# Mutations at the interface of an antibody Fv with a DUF596 protein

The target is a DUF596 domain-containing protein from Enterobacterales.

Target sequence: MISELSEKEYKELADAAEGQTLDAILCYAVPDPCPPGFTFSERRELFFWVLKRLLNDGRIRLAKHGKFLEGSVEEQVELFRRAFPLTEPEMEDGIWFFDEACPGGAVWVLKDGSLEWT

Starting Fv, with each chain numbered sequentially: VH: EVQLVQSGAEVKKPGSSVKVSCKASGGRSRLLYASWVRQAPGQGLEWMGGIDPEDGTTNYAQKFQGRVTITADESTSTAYMELSSLRSEDTAVYYCARALSPKNLFFYSWGQGTLVTVSS VL: NFMLTQPHSVSESPGKTVTISCTRSSGDYNLYELYWYQQRPGSAPTTVIYRAINRPSGVPDRFSGSIDSSSNSASLTISGLKTEDEADYYCQSDDKSRPQSVFGGGTKLTVL

This is the structural model for those sequences.
């Protein structure tokens, strides 16, 4: 079962998704090349792994209604795991990230330390 | 799924104004970020502007700044586009389109289009 | 302030494969911030590719998107061409610094 990306894959994903809403992370959470039989469940696990990495690396913070989420990185990722749809149709092609059920949105921490709110 | 339904075709004289409506219904029927895109006969797609109905913030393409007014009524899930000082080159089909946010102007849903003909 | 350049037209036979390019004129931008729309004659546009490589629900898997960083371009590929694929195709991107959307000029696909 695929649950992580290579360091190269992660860096490319992080650069591609910078400045974008969280749905972009899910769109890019796939191995290169994509193996046959790659499942939505595996894509969900890659999303959580990437989110954890971005938070730990200080590339991103999470906020909802203008307030940063509290708690450790692990606690914040767990909020997403509990709320995240189990099936692909429930994501509505990424619209779920804009639904009230989503625990938070991306705030990117740019190289100069400024914040880019999404 | 979400459907965007626009008001009917209009015939206008030069110098007048037109107001086109776009109502979201079905599915998750909220407007999110409502945009307007036009297409002159035989021509390509041209973004005009949009509105965030949550706070009323508008953004307009420079070409239309000063002539276009985009509004929204969240209680009815309806957006409006008004174009003033019409000229014959404003003859086009006007589409409403729904984007996810002002930071992601990607059009997931499109209305059926409204033909506006400007002729004397 | 950028332009998206597409070929004016392409044609190919049923069952074959066609690729439509979309090249950004300049600037430092993320090629993944690019959509593809299909517009059949007399119809509203519909989205066939979002975020450069993803298909919306209901779009056949014979539609695919890709990017090429070295040429600053994105591509729409349609395999197994069908007569119903005859349409105009537009790429589109936005300006991250402010809400502003830019469309390519469109490509007329003829299926002969």
């Amino acid at each position: 079962m695929i649950s992580e990306l290579s360091e190269k894959e992660y860096k490319e994903l992080a650069d591609a998704a910078e400045g974008q809403t969280l749905d972009a992370i899910l769109c890019y959470a796939v191995p290169d090349p994509c193996p046959p039989g790659f499942t939505f469940s595996e894509r969900r696990e890659l999303f959580f792994w990437v989110l954890k990495r971005l938070l730990n690396d200080g590339r991103i913070r999470l906020a909802k209604h203008g307030k940063f989420l509290e708690g450790s990185v692990e606690e914040q990722v767990e909020l997403f795991r509990r709320a995240f749809p189990l099936t692909e149709p429930e994501m509505e092609d990424g619209i779920w990230f804009f639904d009230e059920a989503c625990p938070g949105g991306a705030v990117w921490v740019l190289k100069d330390g400024s914040l880019e709110w999404t | 799924e979400v459907q965007l339904v626009q008001s009917g075709a209009e015939v206008k004289k030069p110098g007048s104004s037109v107001k086109v409506s776009c109502k979201a219904s079905g599915g998750r029927s909220r407007l999110l970020y409502a945009s307007w895109v036009r297409q002159a006969p035989g021509q390509g797609l041209e973004w005009m502007g949009g509105i965030d109905p949550e706070d009323g913030t508008t953004n307009y393409a420079q070409k239309f700044q000063g002539r276009v007014t985009i509004t929204a009524d969240e209680s009815t899930s309806t957006a409006y586009m008004e174009l003033s000082s019409l000229r014959s080159e404003d003859t086009a089909v006007y589409y409403c389109a729904r984007a996810l946010s002002p930071k992601n102007l990607f059009f997931y849903s499109w209305g059926q289009g409204t033909l506006v003909t400007v002729s004397s | 302030n950028f332009m998206l350049t597409q070929p004016h037209s392409v044609s190919e036979s049923p069952g074959k494969t066609v690729t439509i390019s979309c090249t950004r004129s300049s600037g430092d931008y993320n090629l993944y911030e690019l959509y593809w729309y299909q517009q059949r004659p007399g119809s509203a546009p519909t989205t066939v590719i979002y975020r450069a490589i993803n298909r919306p629900s209901g779009v056949p898997d014979r539609f695919s998107g890709s990017i090429d960083s070295s040429s600053n371009s994105a591509s729409l590929t349609i395999s197994g061409l069908k007569t119903e694929d005859e349409a105009d195709y537009y790429c589109q991107s936005d300006d991250k610094s402010r809400p502003q959307s830019v469309f390519g000029g469109g490509t007329k696909l003829t299926v002969l």

All structures and outcomes described here are computed predictions, and none has been tested experimentally.

## The CDR-L1 edge

The first mutant combines heavy S to G at position 101 with three light mutations: N to D at position 30, Y to F at position 32 and N to D at position 54. Originally, heavy S101 grazes target F98, light N30 hydrogen-bonds to the backbone of target A16, light Y32 rests on target A16 and Y28, and light N54 lies against target C27.

Predicted binding is weaker, so the starting design remains the current lead. Light F32 preserves the packing and adds a backbone hydrogen bond to target Y28, but light D30 and heavy G101 disengage, and light D54 only skims target C27 and R43. New carboxylates may suit this acidic target poorly, although no mutation can be blamed individually.

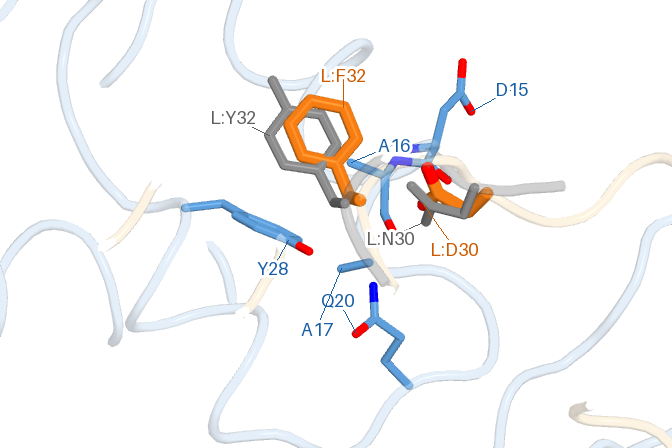
Light Y to F at position 32 and N to D at position 30, with old side chains gray, new ones orange, and target residues, including A16 and Y28, blue. Throughout, dashed lines are the polar contacts of just the one model drawn; the text goes by what most predictions agree on, which may be fewer bonds.

## The heavy loops and CDR-L3

Heavy R to N at position 28 replaces an arginine that forms salt bridges with target E92 and D99. Computed binding hardly moves, and the mutation is not kept. The asparagine makes no lasting contact, while heavy R30 gains a hydrogen bond to the backbone of target F98, which may offset the loss.

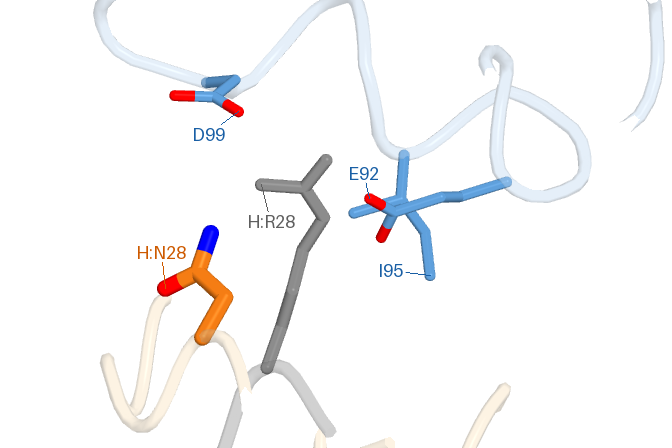
Heavy R to N at position 28, beside target E92, I95 and D99.

The next mutant carries heavy S to Y at position 101, enlarging the residue that grazes target F98. With predicted binding about the same, the current lead stands. The ring finds no stable partner, which suggests that bulk here adds little, although heavy R28 now reaches target W96 and the backbone of E90.

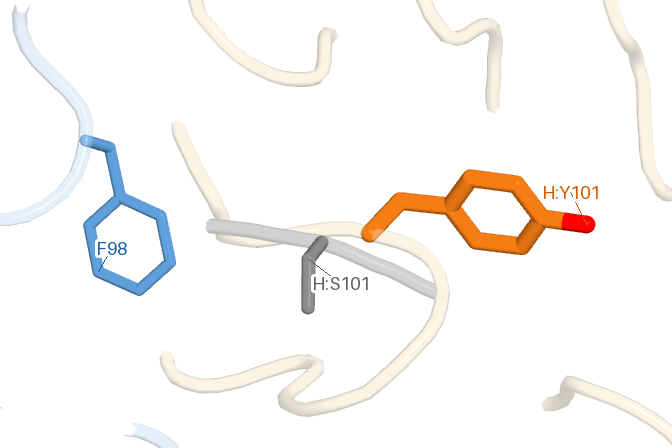
Heavy S to Y at position 101, near target F98.

Light K to N at position 96 shortens a residue that hydrogen-bonds to the backbone of target E18. Computed binding is essentially unchanged, and lysine stays. The bond disappears and heavy R30 again engages the backbone of target F98, so the original contact seems either minor or easily compensated.

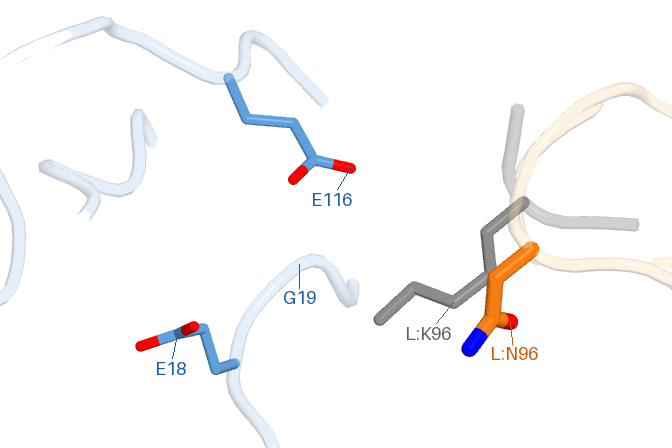
Light K to N at position 96, with target E18, G19 and E116.

Heavy R to H at position 28 again alters the partner of target E92 and D99. Predicted binding holds level, and the mutant is set aside. Histidine hydrogen-bonds to both carboxylates and lies against D99, apparently an adequate substitute for the salt bridges.

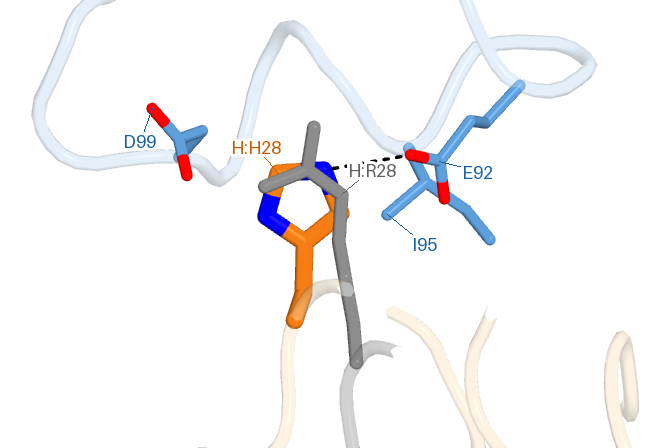
Heavy R to H at position 28, beside target E92, I95 and D99.

## The surfaces around target F98 and Y28

One mutant joins heavy R to N at position 28, A to G at position 99 and L to R at position 100 with light Y to G at position 32. In the current lead, heavy R28 pairs with target E92 and D99, heavy A99 has no regular partner, heavy L100 leans on target F98, and light Y32 covers target A16 and Y28.

Computed binding goes down, and none of these mutations is retained. Heavy R100 hydrogen-bonds to the backbone of target D93 and meets G94 and F98, but heavy N28 only brushes the target and heavy G99 stays clear. Light G32 offers just a backbone hydrogen bond to target Y28. Lost aromatic packing and glycine flexibility are plausible causes, though the combination cannot separate them.

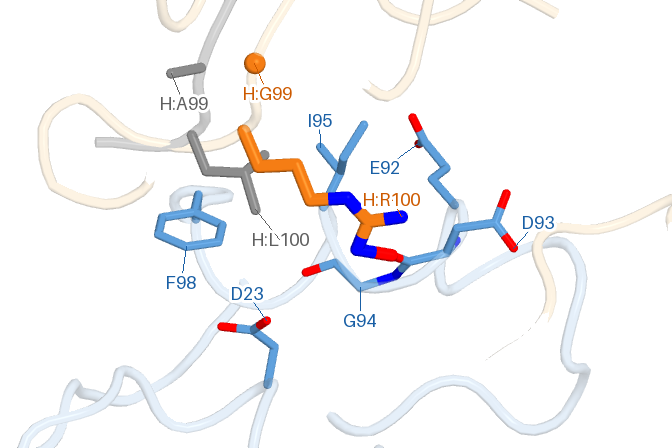
Heavy L to R at position 100 and A to G at position 99, with target D93, G94, I95 and F98.

Light Y to R at position 32 replaces the same ring over target A16 and Y28, this time alone. Predicted binding is stronger, and this mutant becomes the current lead. The arginine lies against target Y28 and hydrogen-bonds to its backbone, while light N30 and E33 gain hydrogen bonds to that tyrosine. Its long side chain probably preserves packing while letting its neighbours engage, and its charge may complement the acidic target.

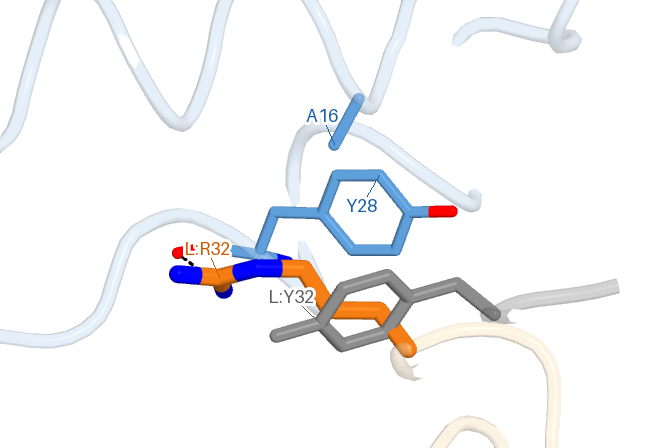
Light Y to R at position 32, beside target A16 and Y28.

In the framework, light Y to N at position 50 removes a ring that sits against target C27. The result is weaker predicted binding, so tyrosine is retained. Asparagine scarcely reaches C27, and light N30, R32 and E33 lose their hydrogen bonds to target Y28, although light R51 gains packing there. The ring may therefore help position the neighbouring light-chain contacts.

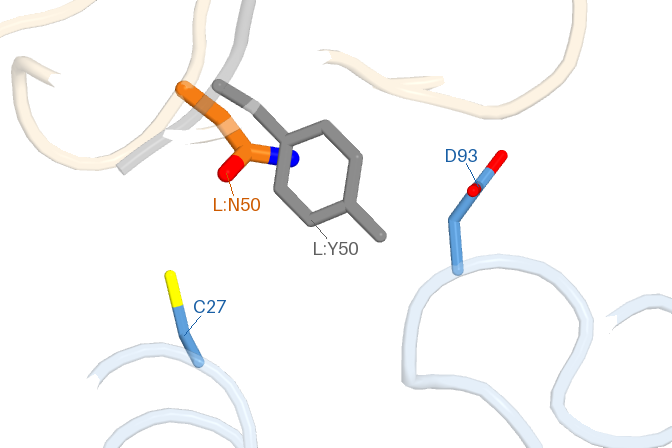
Light Y to N at position 50, with target C27 and D93.

## The target loops around T21 and D93

The following mutant has heavy L to Q at position 100 and N to T at position 104, plus light I to N at position 53 and K to H at position 96. Beforehand, heavy L100 contacts target I95 and F98, heavy N104 skims target Q20 and T21, light K96 brushes target Q20, and light I53 is unengaged.

Computed binding stays much the same, as does the current lead. Light H96 meets target G19 and hydrogen-bonds to Q20, whereas heavy Q100 keeps only target F98 and light R32 loses its bond to the target backbone. Heavy T104 remains marginal and light N53 free. Gains and losses may cancel.

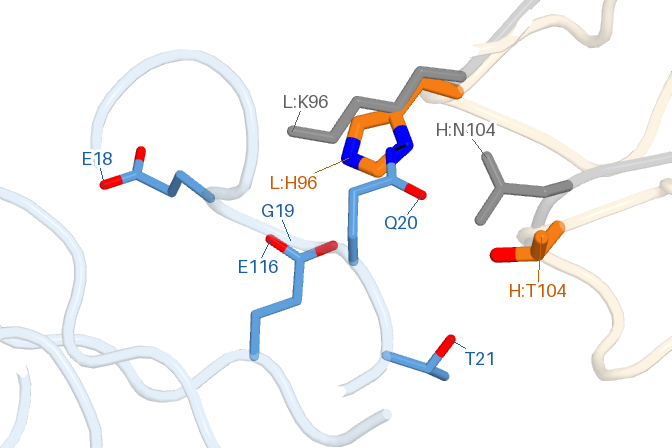
Light K to H at position 96 and heavy N to T at position 104, near target G19, Q20 and T21.

Heavy S to G at position 101, now made alone, removes a side chain in faint contact with target T21 and F98. No clear change in predicted binding follows, and serine stays. Glycine has no persistent contact, implying that the serine contributes little.

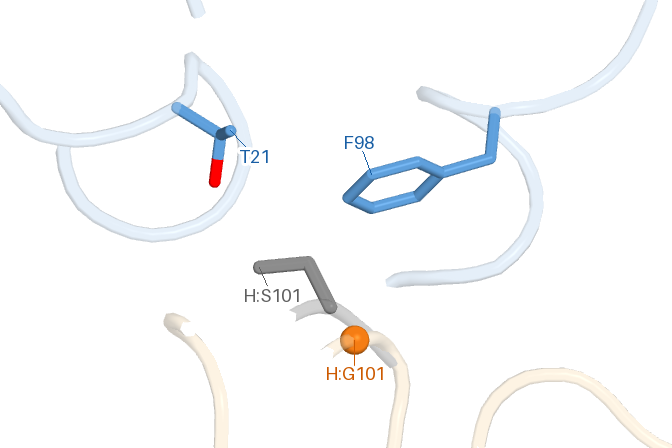
Heavy S to G at position 101, with target T21 and F98.

Light P to K at position 56 changes a CDR-L2 residue that only just reaches target D93. Computed binding goes up, making this the current lead. Lysine packs against D93, and charge complementarity may help, although no salt bridge appears. Light R32 loses its hydrogen bond to the backbone of target Y28, so that bond seems dispensable.

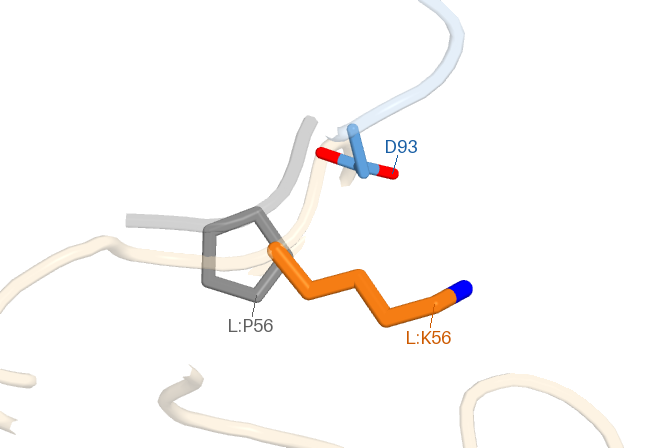
Light P to K at position 56, beside target D93.

Heavy S to G at position 101 recurs in this background, where the serine grazes only target T21. Predicted binding is again similar, and the mutation is dropped. Glycine stays off the target, consistent with a peripheral position.

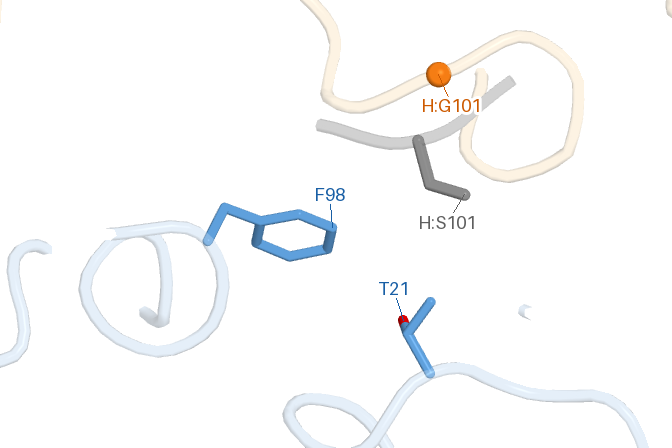
Heavy S to G at position 101, shown near target T21 and F98.

## CDR-L1 and the CDR3 loops

Light L to I at position 34 alters a residue with no sustained target contact. Computed binding is about level, and leucine remains. Isoleucine is equally detached, which probably explains why this conservative exchange matters so little.

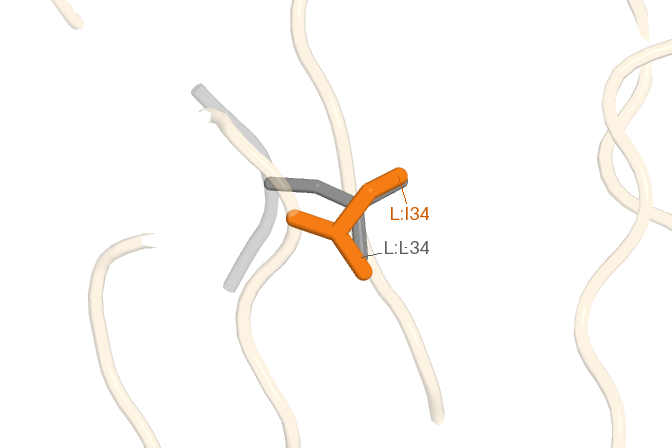
Light L to I at position 34, with no target residue near enough to draw.

Another mutant combines heavy L to Y at position 100 with light D to S at position 28, I to K at position 53 and D to Y at position 94. Of the old residues, only heavy L100 engages the target, at I95 and F98.

Predicted binding is stronger, and all four mutations are carried forward. Heavy Y100 spans target G94, I95 and F98 and hydrogen-bonds to the backbone of D93. Light Y94 hydrogen-bonds to target Q20, and light K96 gains a salt bridge with target E116. Light S28 and K53 make no stable contact. The tyrosines may improve the fit, and the more positive net charge may also help, but their shares cannot be separated.

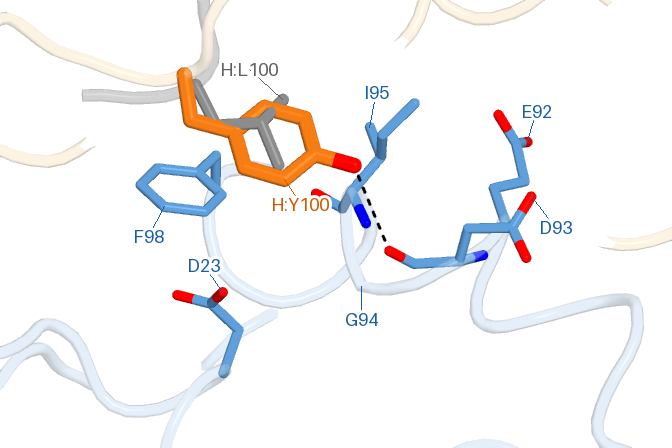
Heavy L to Y at position 100, with target D93, G94, I95 and F98.

## The assembled interface

This last mutant is the best design overall, with far stronger predicted binding than the start. It carries heavy Y100 and light S28, R32, K53, K56 and Y94.

Final sequence: VH: EVQLVQSGAEVKKPGSSVKVSCKASGGRSRLLYASWVRQAPGQGLEWMGGIDPEDGTTNYAQKFQGRVTITADESTSTAYMELSSLRSEDTAVYYCARAYSPKNLFFYSWGQGTLVTVSS VL: NFMLTQPHSVSESPGKTVTISCTRSSGSYNLRELYWYQQRPGSAPTTVIYRAKNRKSGVPDRFSGSIDSSSNSASLTISGLKTEDEADYYCQSYDKSRPQSVFGGGTKLTVL

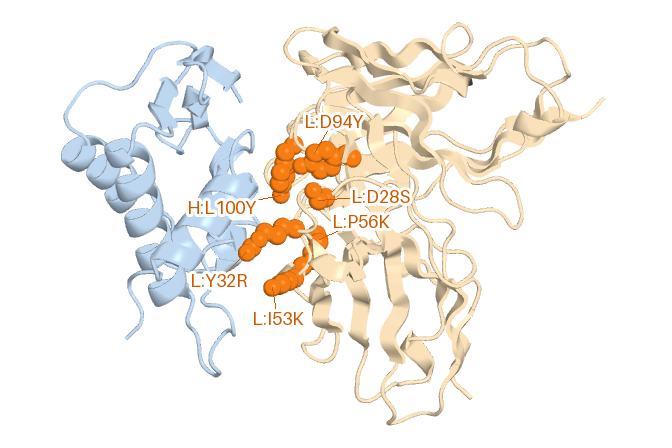
The final complex, with the target pale blue, the binder pale orange and side chains that differ from the start as orange spheres.

The predictions favor a binder that holds two main patches. At the target helix bearing D23, C27 and Y28, they favor arginine at light 32 and an aromatic ring at light 50, supported by hydrogen bonds from light N30 and E33 and a salt bridge from light R51. Across target D93 to F98, they favor lysine at light 56 alongside hydrogen bonds from light S57 and heavy Y108. Tyrosine appears to suit heavy 100 there, and light 94 near target Q20, though the evidence for both comes from a combined mutant.

Heavy 28 and 101 and light 96 tolerate the single substitutions tried. The predictions disfavor replacing the light 50 ring with a small polar side chain and, less certainly, adding acidic residues at light 30 and 54 or glycines at light 32 and heavy 99.